Student: Which surface of the target, a pirin family protein from Aneurinibacillus migulanus, does this minibinder cover?

Target: MGVEIKMIKVITKEGRYKPFDPLRIFDIDIIQPGQGFGMHPHANREIVTYVIDGTLEHQDNLGNKVILEAGGVQRITAGTGIFHSECNRSKDKPVHLLQIWFLPTNKGLPPSWEQKRFTKEQQRNQLFPIVSGTPLRKALHINQDIIMYVSYLETGKAITFTQEEGRRIFLFVMEGELTLNRSMTLNRHNSARVTETSTLEVTTNSGTHFMLIDLP

Starting binder: DDIEIAASLLRREFLSFIPDASPEVLGDNEFALYDPRDDSEIIVEIESVRKESDGSLVARTIIEKDGVTMRAVFRISPDGGVELLEMSN

Computed backbone of the complex, before any changes:
Amino acid sequence: MGVEIKMIKVITKEGRYKPFDPLRIFDIDIIQPGQGFGMHPHANREIVTYVIDGTLEHQDNLGNKVILEAGGVQRITAGTGIFHSECNRSKDKPVHLLQIWFLPTNKGLPPSWEQKRFTKEQQRNQLFPIVSGTPLRKALHINQDIIMYVSYLETGKAITFTQEEGRRIFLFVMEGELTLNRSMTLNRHNSARVTETSTLEVTTNSGTHFMLIDLP
Amino acid sequence: DDIEIAASLLRREFLSFIPDASPEVLGDNEFALYDPRDDSEIIVEIESVRKESDGSLVARTIIEKDGVTMRAVFRISPDGGVELLEMSN
């Protein structure tokens, strides 16, 4: 099988999935050269794809045919229905990507998509917003009250993130490691759900590439 | 028969997109997949199947997901490959 899906989920002791709504799916996909997912349907979901490394071809029934490269982001609003495929057309290089689904604020929207590429320099030593439910000039728009940030944080640098009371954070480490509030270390492919905390400090001993999602 | 074969092959194809899904066969021409992480269900009904001269099956389907009805036509090659030919909603 040339496609690997690593699902990031929390399971209760009773074996049930513990939701973190509106975030529904957070997967790491590794797709080998020439492999992928054929056309399949979605409805009433906000779907974000972030390419970590390699290249991904997206094709859909709305007329989109695009290549996403490292730092590439696509937002799909499935709304009333969309079919799309996701394939690695490279001859010799795997693609590593994040597949992230959110509940939409409104069902039944017209299907649409938006894409942009965000450079490593834009992300260097700061939280750079790539997807946002509120208008942000450089970010893709999403029909949900979230803001998605990415960052390349270098050794010896720190980021402090502050949110309004009652909001939550989902963190995911794509590469390297980071330390939260000088106490908890997350390694590659670890995640954290942060609640009841208004301020978060992120540091790293060796450098890290990570994602932070600000959720209601 | 050809409808049951098409249903089985489409069920396998759709399962590859939803690794944690709980499949349910609802009849010879109908199946459902429940995704517990997303708390969603997709129901696929095959309305008709036509066999082509090369052995491919062309399946006309109705797909229900999250309150949306979509119609799709799939070609299923003899080796089990699945290709979307048409879609509407």

Tutor: It covers strands and loops, including the target's stretch from Phe37 to Arg45, a patch from Thr80 to Phe83, and the area around Ile25 and Asp27. Structures and binding effects here are presumably reasonable guesses from a predictive model, and none is measured. Each step edits the template, the best design so far. Edited residues are the binder's, and the partners they touch are the target's.

Student: What comes of Phe17→Asn/Lys65→Leu? Helical Phe17 lies against Phe37, Gly38 and His40, and strand residue Lys65 against His42 and Ala43.

Tutor: Predicted binding is improved, and this becomes the template. Asn17 keeps those neighbours and hydrogen-bonds to the backbone of Gly38 and Met39, while Leu65 also reaches Pro41. Either the polar bonds or the added nonpolar contact could be responsible.

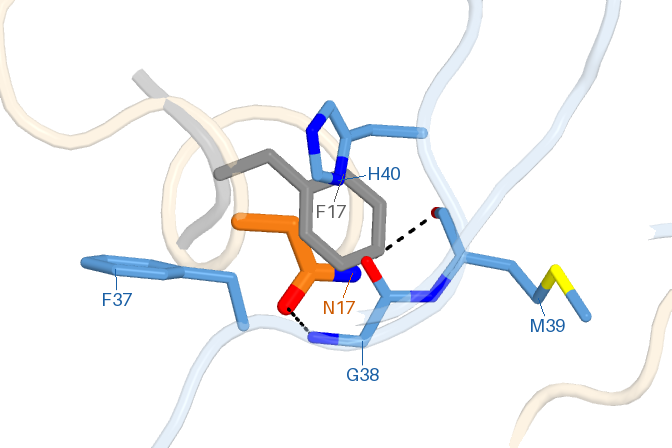
Phe17→Asn beside target Phe37 to His40, with the old side chain gray, the new one orange and target residues blue. The close-ups each come from a single predicted structure, whose polar contacts are dashed; the text follows the consensus of the predictions, so the two can differ.

Student: And Pro19→Gly/Tyr34→Ile/Ser40→Gln? Loop residue Pro19 touches Phe37, Tyr34 has no lasting partner, and Ser40 grazes Arg45.

Tutor: The modelled interface deteriorates, so the template stays. Gly19 loses its contact, Ile34 finds none, and Gln40 only brushes the target. Glycine may loosen the loop, though the edits aren't separable.

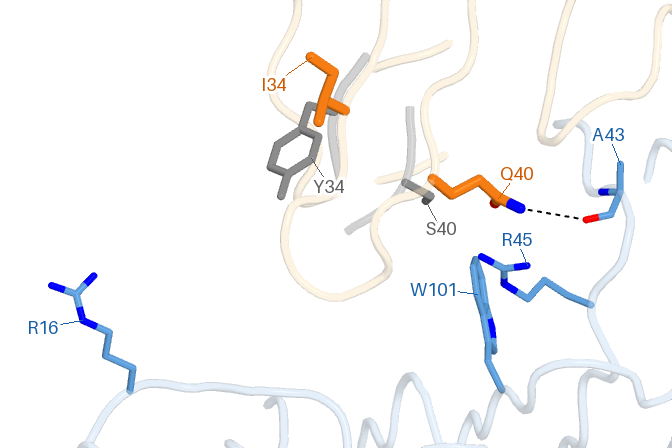
Ser40→Gln and Tyr34→Ile, with target Arg16, Ala43, Arg45 and Trp101.

Student: What about Phe14→Arg/Asp35→Glu? Phe14, in the helix, rests on Pro41, and Asp35 skims Trp101.

Tutor: That is expected to hurt badly. Neither new residue holds a contact, and the binder settles differently. A charged arginine probably suits the proline ring poorly.

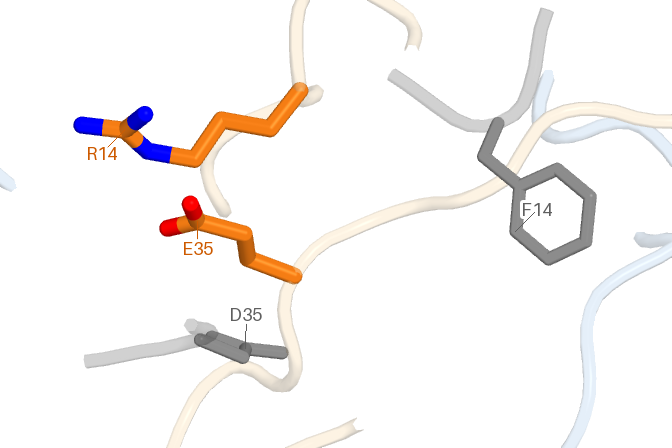
Phe14→Arg and Asp35→Glu, with no target residue close enough to draw.

Student: How does Ile63→Tyr/Asn89→Ser fare? Ile63 meets Phe83, and terminal Asn89 hydrogen-bonds to Thr80 and its backbone.

Tutor: Predicted binding is essentially unchanged, and the template stands. Tyr63 still meets Phe83 and Ser89 keeps the backbone bond, perhaps preserving what matters at both positions.

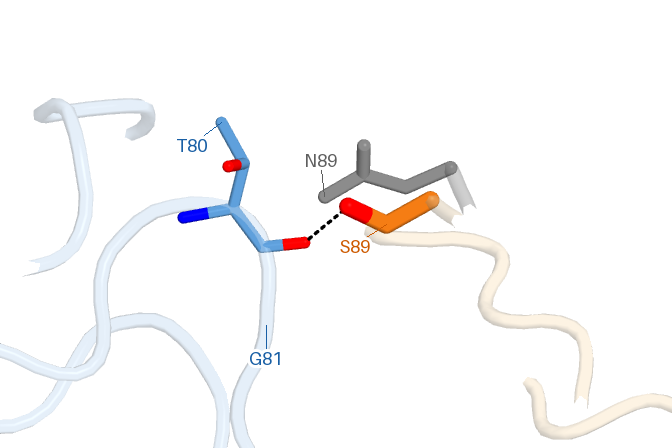
Asn89→Ser beside target Thr80 and Gly81.

Student: Next is Pro36→Phe/Asp38→Ala/Leu65→Ile. Pro36 has no partner. Loop residue Asp38 forms salt bridges with Arg24 and Arg45 and touches Ile25 and Trp101, while Leu65 spans Pro41 to Ala43.

Tutor: The result is inferior by the score. Ile65 keeps the same neighbours and Phe36 grazes Lys13, but Ala38 cannot pair with the arginines, which is the likeliest cost.

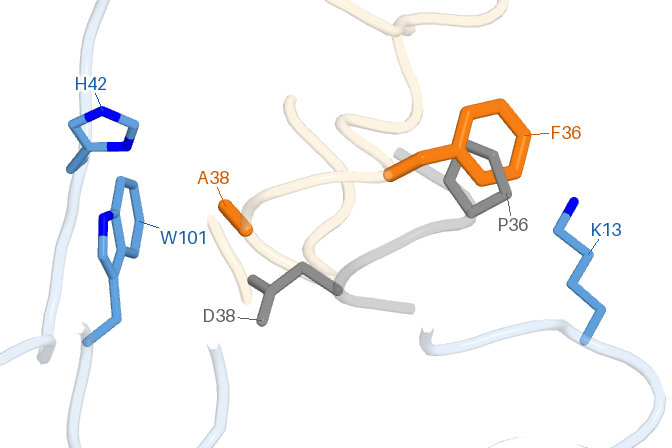
Asp38→Ala and Pro36→Phe, with target Lys13, His42 and Trp101.

Student: Suppose Phe14→Ile/Pro36→Phe, changing the ring on Pro41 and the unengaged proline?

Tutor: The prediction hardly moves, so neither is adopted. Ile14 only brushes Pro41, which binder Ile42 now touches, and Phe36 has no partner. Position 14 seems to tolerate a smaller nonpolar residue.

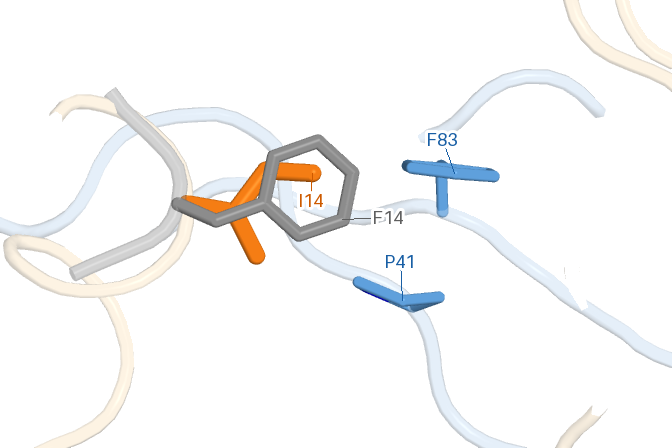
Phe14→Ile with target Pro41 and Phe83.

Student: What of Pro36→Ser/Asp66→Tyr/Val68→Leu? Pro36 is free, loop residue Asp66 bonds to Asn44 and pairs with Arg45, and Val68 touches Ala43 and Thr80.

Tutor: They are predicted to weaken binding greatly. Tyr66 lies against Ala43 and Arg45 without the salt bridge or hydrogen bond, Leu68 trades Ala43 for Asn44, and Ser36 stays free. Bulk probably cannot replace the acid.

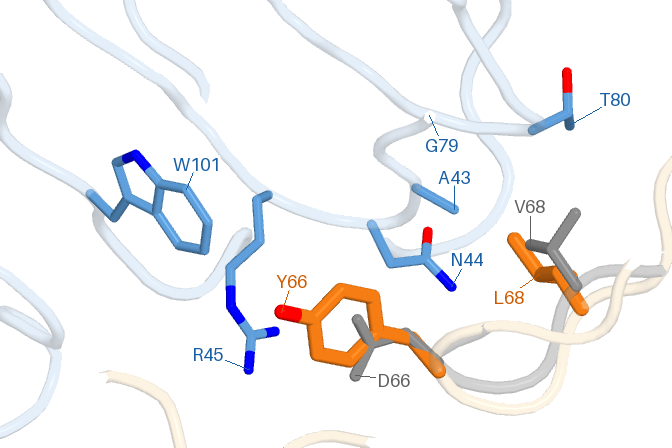
Asp66→Tyr and Val68→Leu near target Ala43, Asn44, Arg45 and Thr80.

Student: And Arg37→Thr/Ile42→Leu/Met87→His? Loop residue Arg37 pairs with Asp27 and lies along Ile25 and the target's Tyr17. Ile42 grazes Pro41, and Met87 touches Phe83.

Tutor: Predicted binding is reduced. Leu42 settles on Pro41 and His87 adds hydrogen bonds to Asn61, but Thr37 reaches only Met7. Losing arginine's charge and reach may outweigh those gains.

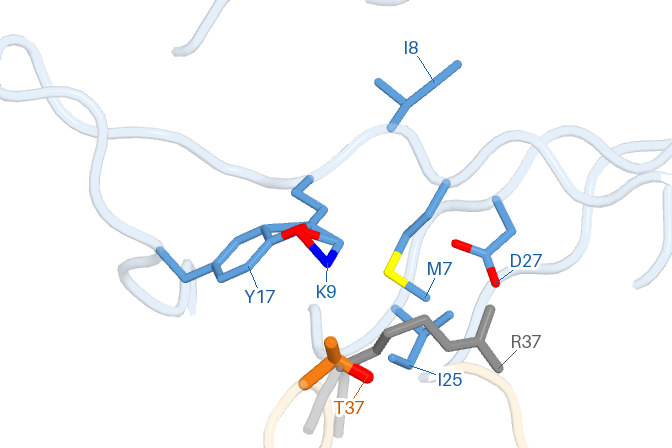
Arg37→Thr with target Met7, Tyr17, Ile25 and Asp27.

Student: Does Pro36→Met/Leu65→Met matter? Pro36 is still unengaged, and Leu65 covers Pro41 to Ala43.

Tutor: It is about level by the score, and the template remains. Met36 finds no partner and Met65 covers the same residues, so either nonpolar chain apparently serves at 65.

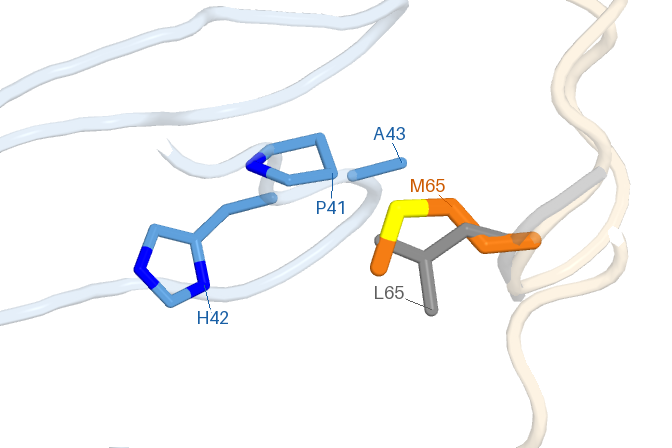
Leu65→Met beside target Pro41, His42 and Ala43.

Student: Consider Asn17→Tyr/Pro36→Phe/Met87→Leu. Asn17 bonds to the backbone of Gly38 and Met39, Pro36 is free, and Met87 meets Phe83.

Tutor: The modelled interface gets worse. Binder Tyr17 touches Phe37 and His40 but loses those bonds, Phe36 grazes the target's Tyr17, and Leu87 keeps Phe83. Leaving that backbone without a partner may be the cost.

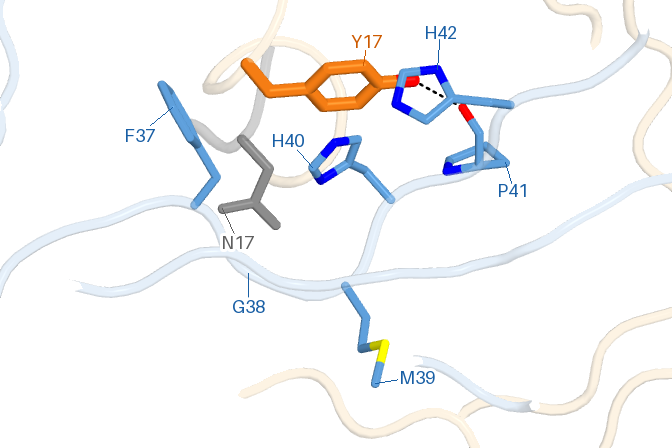
Asn17→Tyr beside target Phe37 to His42.

Student: What happens with Asp39→Glu/Met70→Pro? Both are in strands, Asp39 skimming Arg24 and Met70 lying on Pro41 and Gly81.

Tutor: Predicted binding is sharply reduced. Glu39 gains a salt bridge to Arg24, but Pro70 merely brushes Thr80, and binder Val68 and Ala72 lose contacts. Proline lacks a backbone NH and probably distorts the strand.

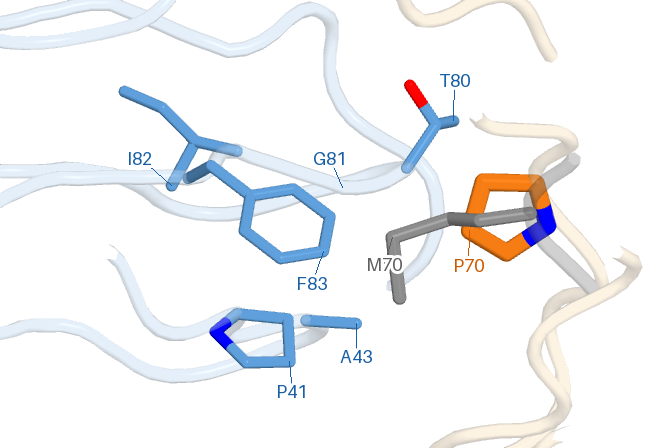
Met70→Pro with target Pro41, Thr80, Gly81 and Phe83.

Student: How about Glu13→Gln/Asn17→Tyr? Helical Glu13 has no lasting contact, and Asn17 holds the backbone of Gly38 and Met39.

Tutor: The pair is predicted to strengthen binding and becomes the template. Gln13 touches Gly38 and takes over the bond to Met39, while binder Tyr17 reaches His42 and bonds to Pro41's backbone. Binder Pro19 moves to Ile5 and Met7. The tyrosine may pay off here because glutamine satisfies the backbone that asparagine leaves, although its companion edits differed earlier too.

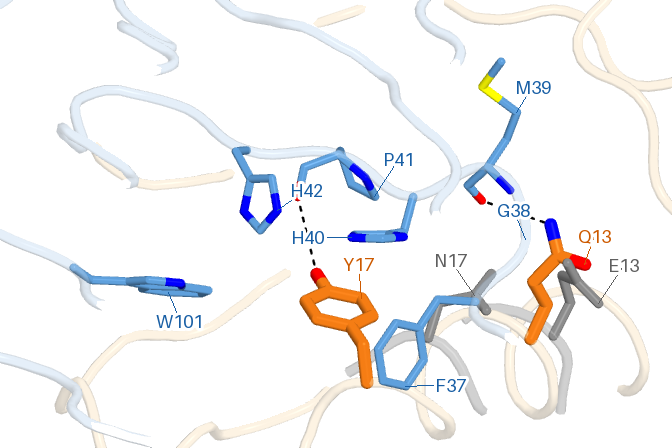
Asn17→Tyr and Glu13→Gln, with target Phe37 to His42 and Trp101.

Student: Then Pro36→Asn/Ile42→Leu/Asp79→Ser? Loop residues Pro36 and Asp79 have no partners, and strand residue Ile42 grazes Pro41.

Tutor: The modelled interface improves, and all three carry forward. Leu42 rests on Pro41, Asn36 brushes the target's Tyr17, and Ser79 stays free. The binder's Tyr17 gains Pro41 and Trp101. A snugger fit around Pro41 is plausible, but Leu42 also appeared in a losing step and cannot take sole credit.

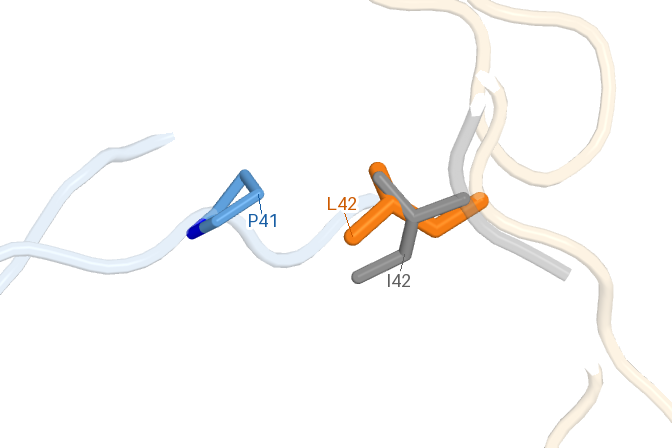
Ile42→Leu beside target Pro41.

Student: What does Arg37→Leu/Phe74→Tyr do? Arg37 pairs with Asp27 and touches Met7, Ile25 and the target's Tyr17, while Phe74 meets Phe83.

Tutor: It is far inferior by the score. Leu37 keeps Met7 and Ile25 but loses the salt bridge, Tyr74 only skims Phe83, and binder Gln13 lets go. As with threonine, the missing positive charge is a suspect.

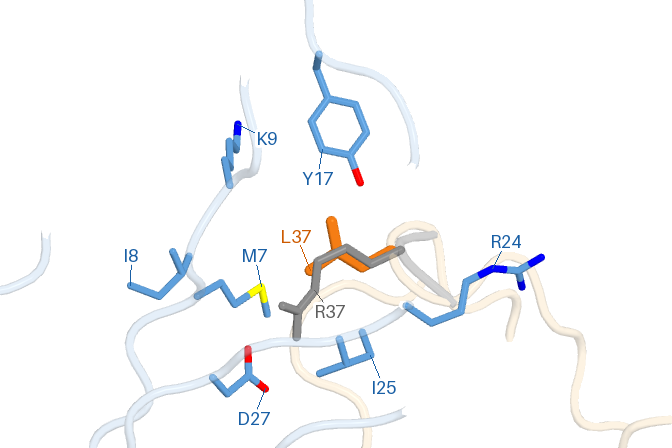
Arg37→Leu with target Met7, Tyr17, Ile25 and Asp27.

Student: And Pro19→Glu/Asn89→Glu? Pro19 rests on Ile5 and Met7, and Asn89 bonds to Thr80's backbone.

Tutor: These are expected to hurt. Glu19 leaves that nonpolar patch for Lys13, and Glu89 detaches. Unlike serine at 89, glutamate fails to keep the bond, so either loss could matter.

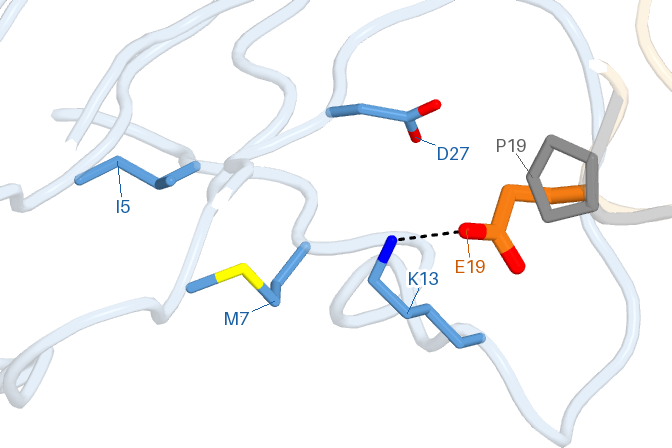
Pro19→Glu with target Ile5, Met7, Lys13 and Asp27.

Student: What about Arg37→Asp/Asp66→Gly/Val68→Arg? Arg37 pairs with Asp27, Asp66 with Arg45 and Lys107, and Val68 touches Ala43 and Thr80.

Tutor: The modelled interface deteriorates severely, and the binder repositions. Asp37 pairs with Arg24 instead, Gly66 only brushes Thr80, and Arg68 loses Ala43. Removing both original charge pairings probably undoes the fit.

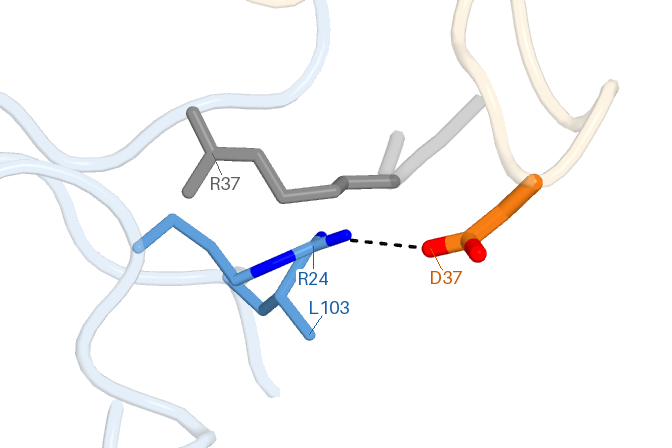
Arg37→Asp with target Arg24 and Leu103.

Student: Which design comes out best, and what does this target want?

Tutor: The best carries Glu13→Gln/Phe17→Tyr/Pro36→Asn/Ile42→Leu/Lys65→Leu/Asp79→Ser. It is far superior to the start by the score, with a confidently predicted interface.

Final binder: DDIEIAASLLRRQFLSYIPDASPEVLGDNEFALYDNRDDSELIVEIESVRKESDGSLVARTIIELDGVTMRAVFRISPSGGVELLEMSN

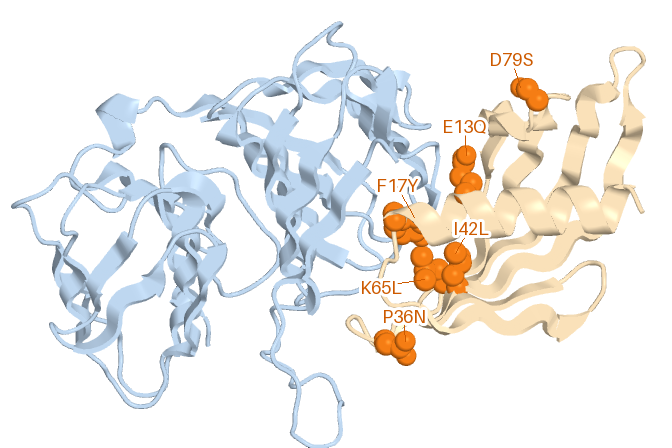
The final complex, with the target pale blue, the binder pale orange and side chains that differ from the start as orange spheres.

Tutor: The predictions favor matched charges in the binder's loops: Arg37 facing target Asp27, and Asp38 and Asp66 facing target Arg45. Every step replacing one of these fared worse, though always alongside other edits.

Along the target's Gly38 to His42, they favor hydrogen bonds to the backbone, supplied by binder Gln13 together with Tyr17. Nonpolar side chains at binder positions 14, 42, 65 and 70 suit target Pro41 and its neighbours. Binder Pro19 covers target Ile5 and Met7, while binder Ile63, Phe74 and Met87 help cover target Phe83. At binder position 89, a small polar residue keeps the bond to target Thr80, and position 36 appears permissive.

The predictions argue against proline in the strand at binder position 70, arginine at 14, glycine or glutamate at 19, and trading the loop salt bridges for nonpolar contact.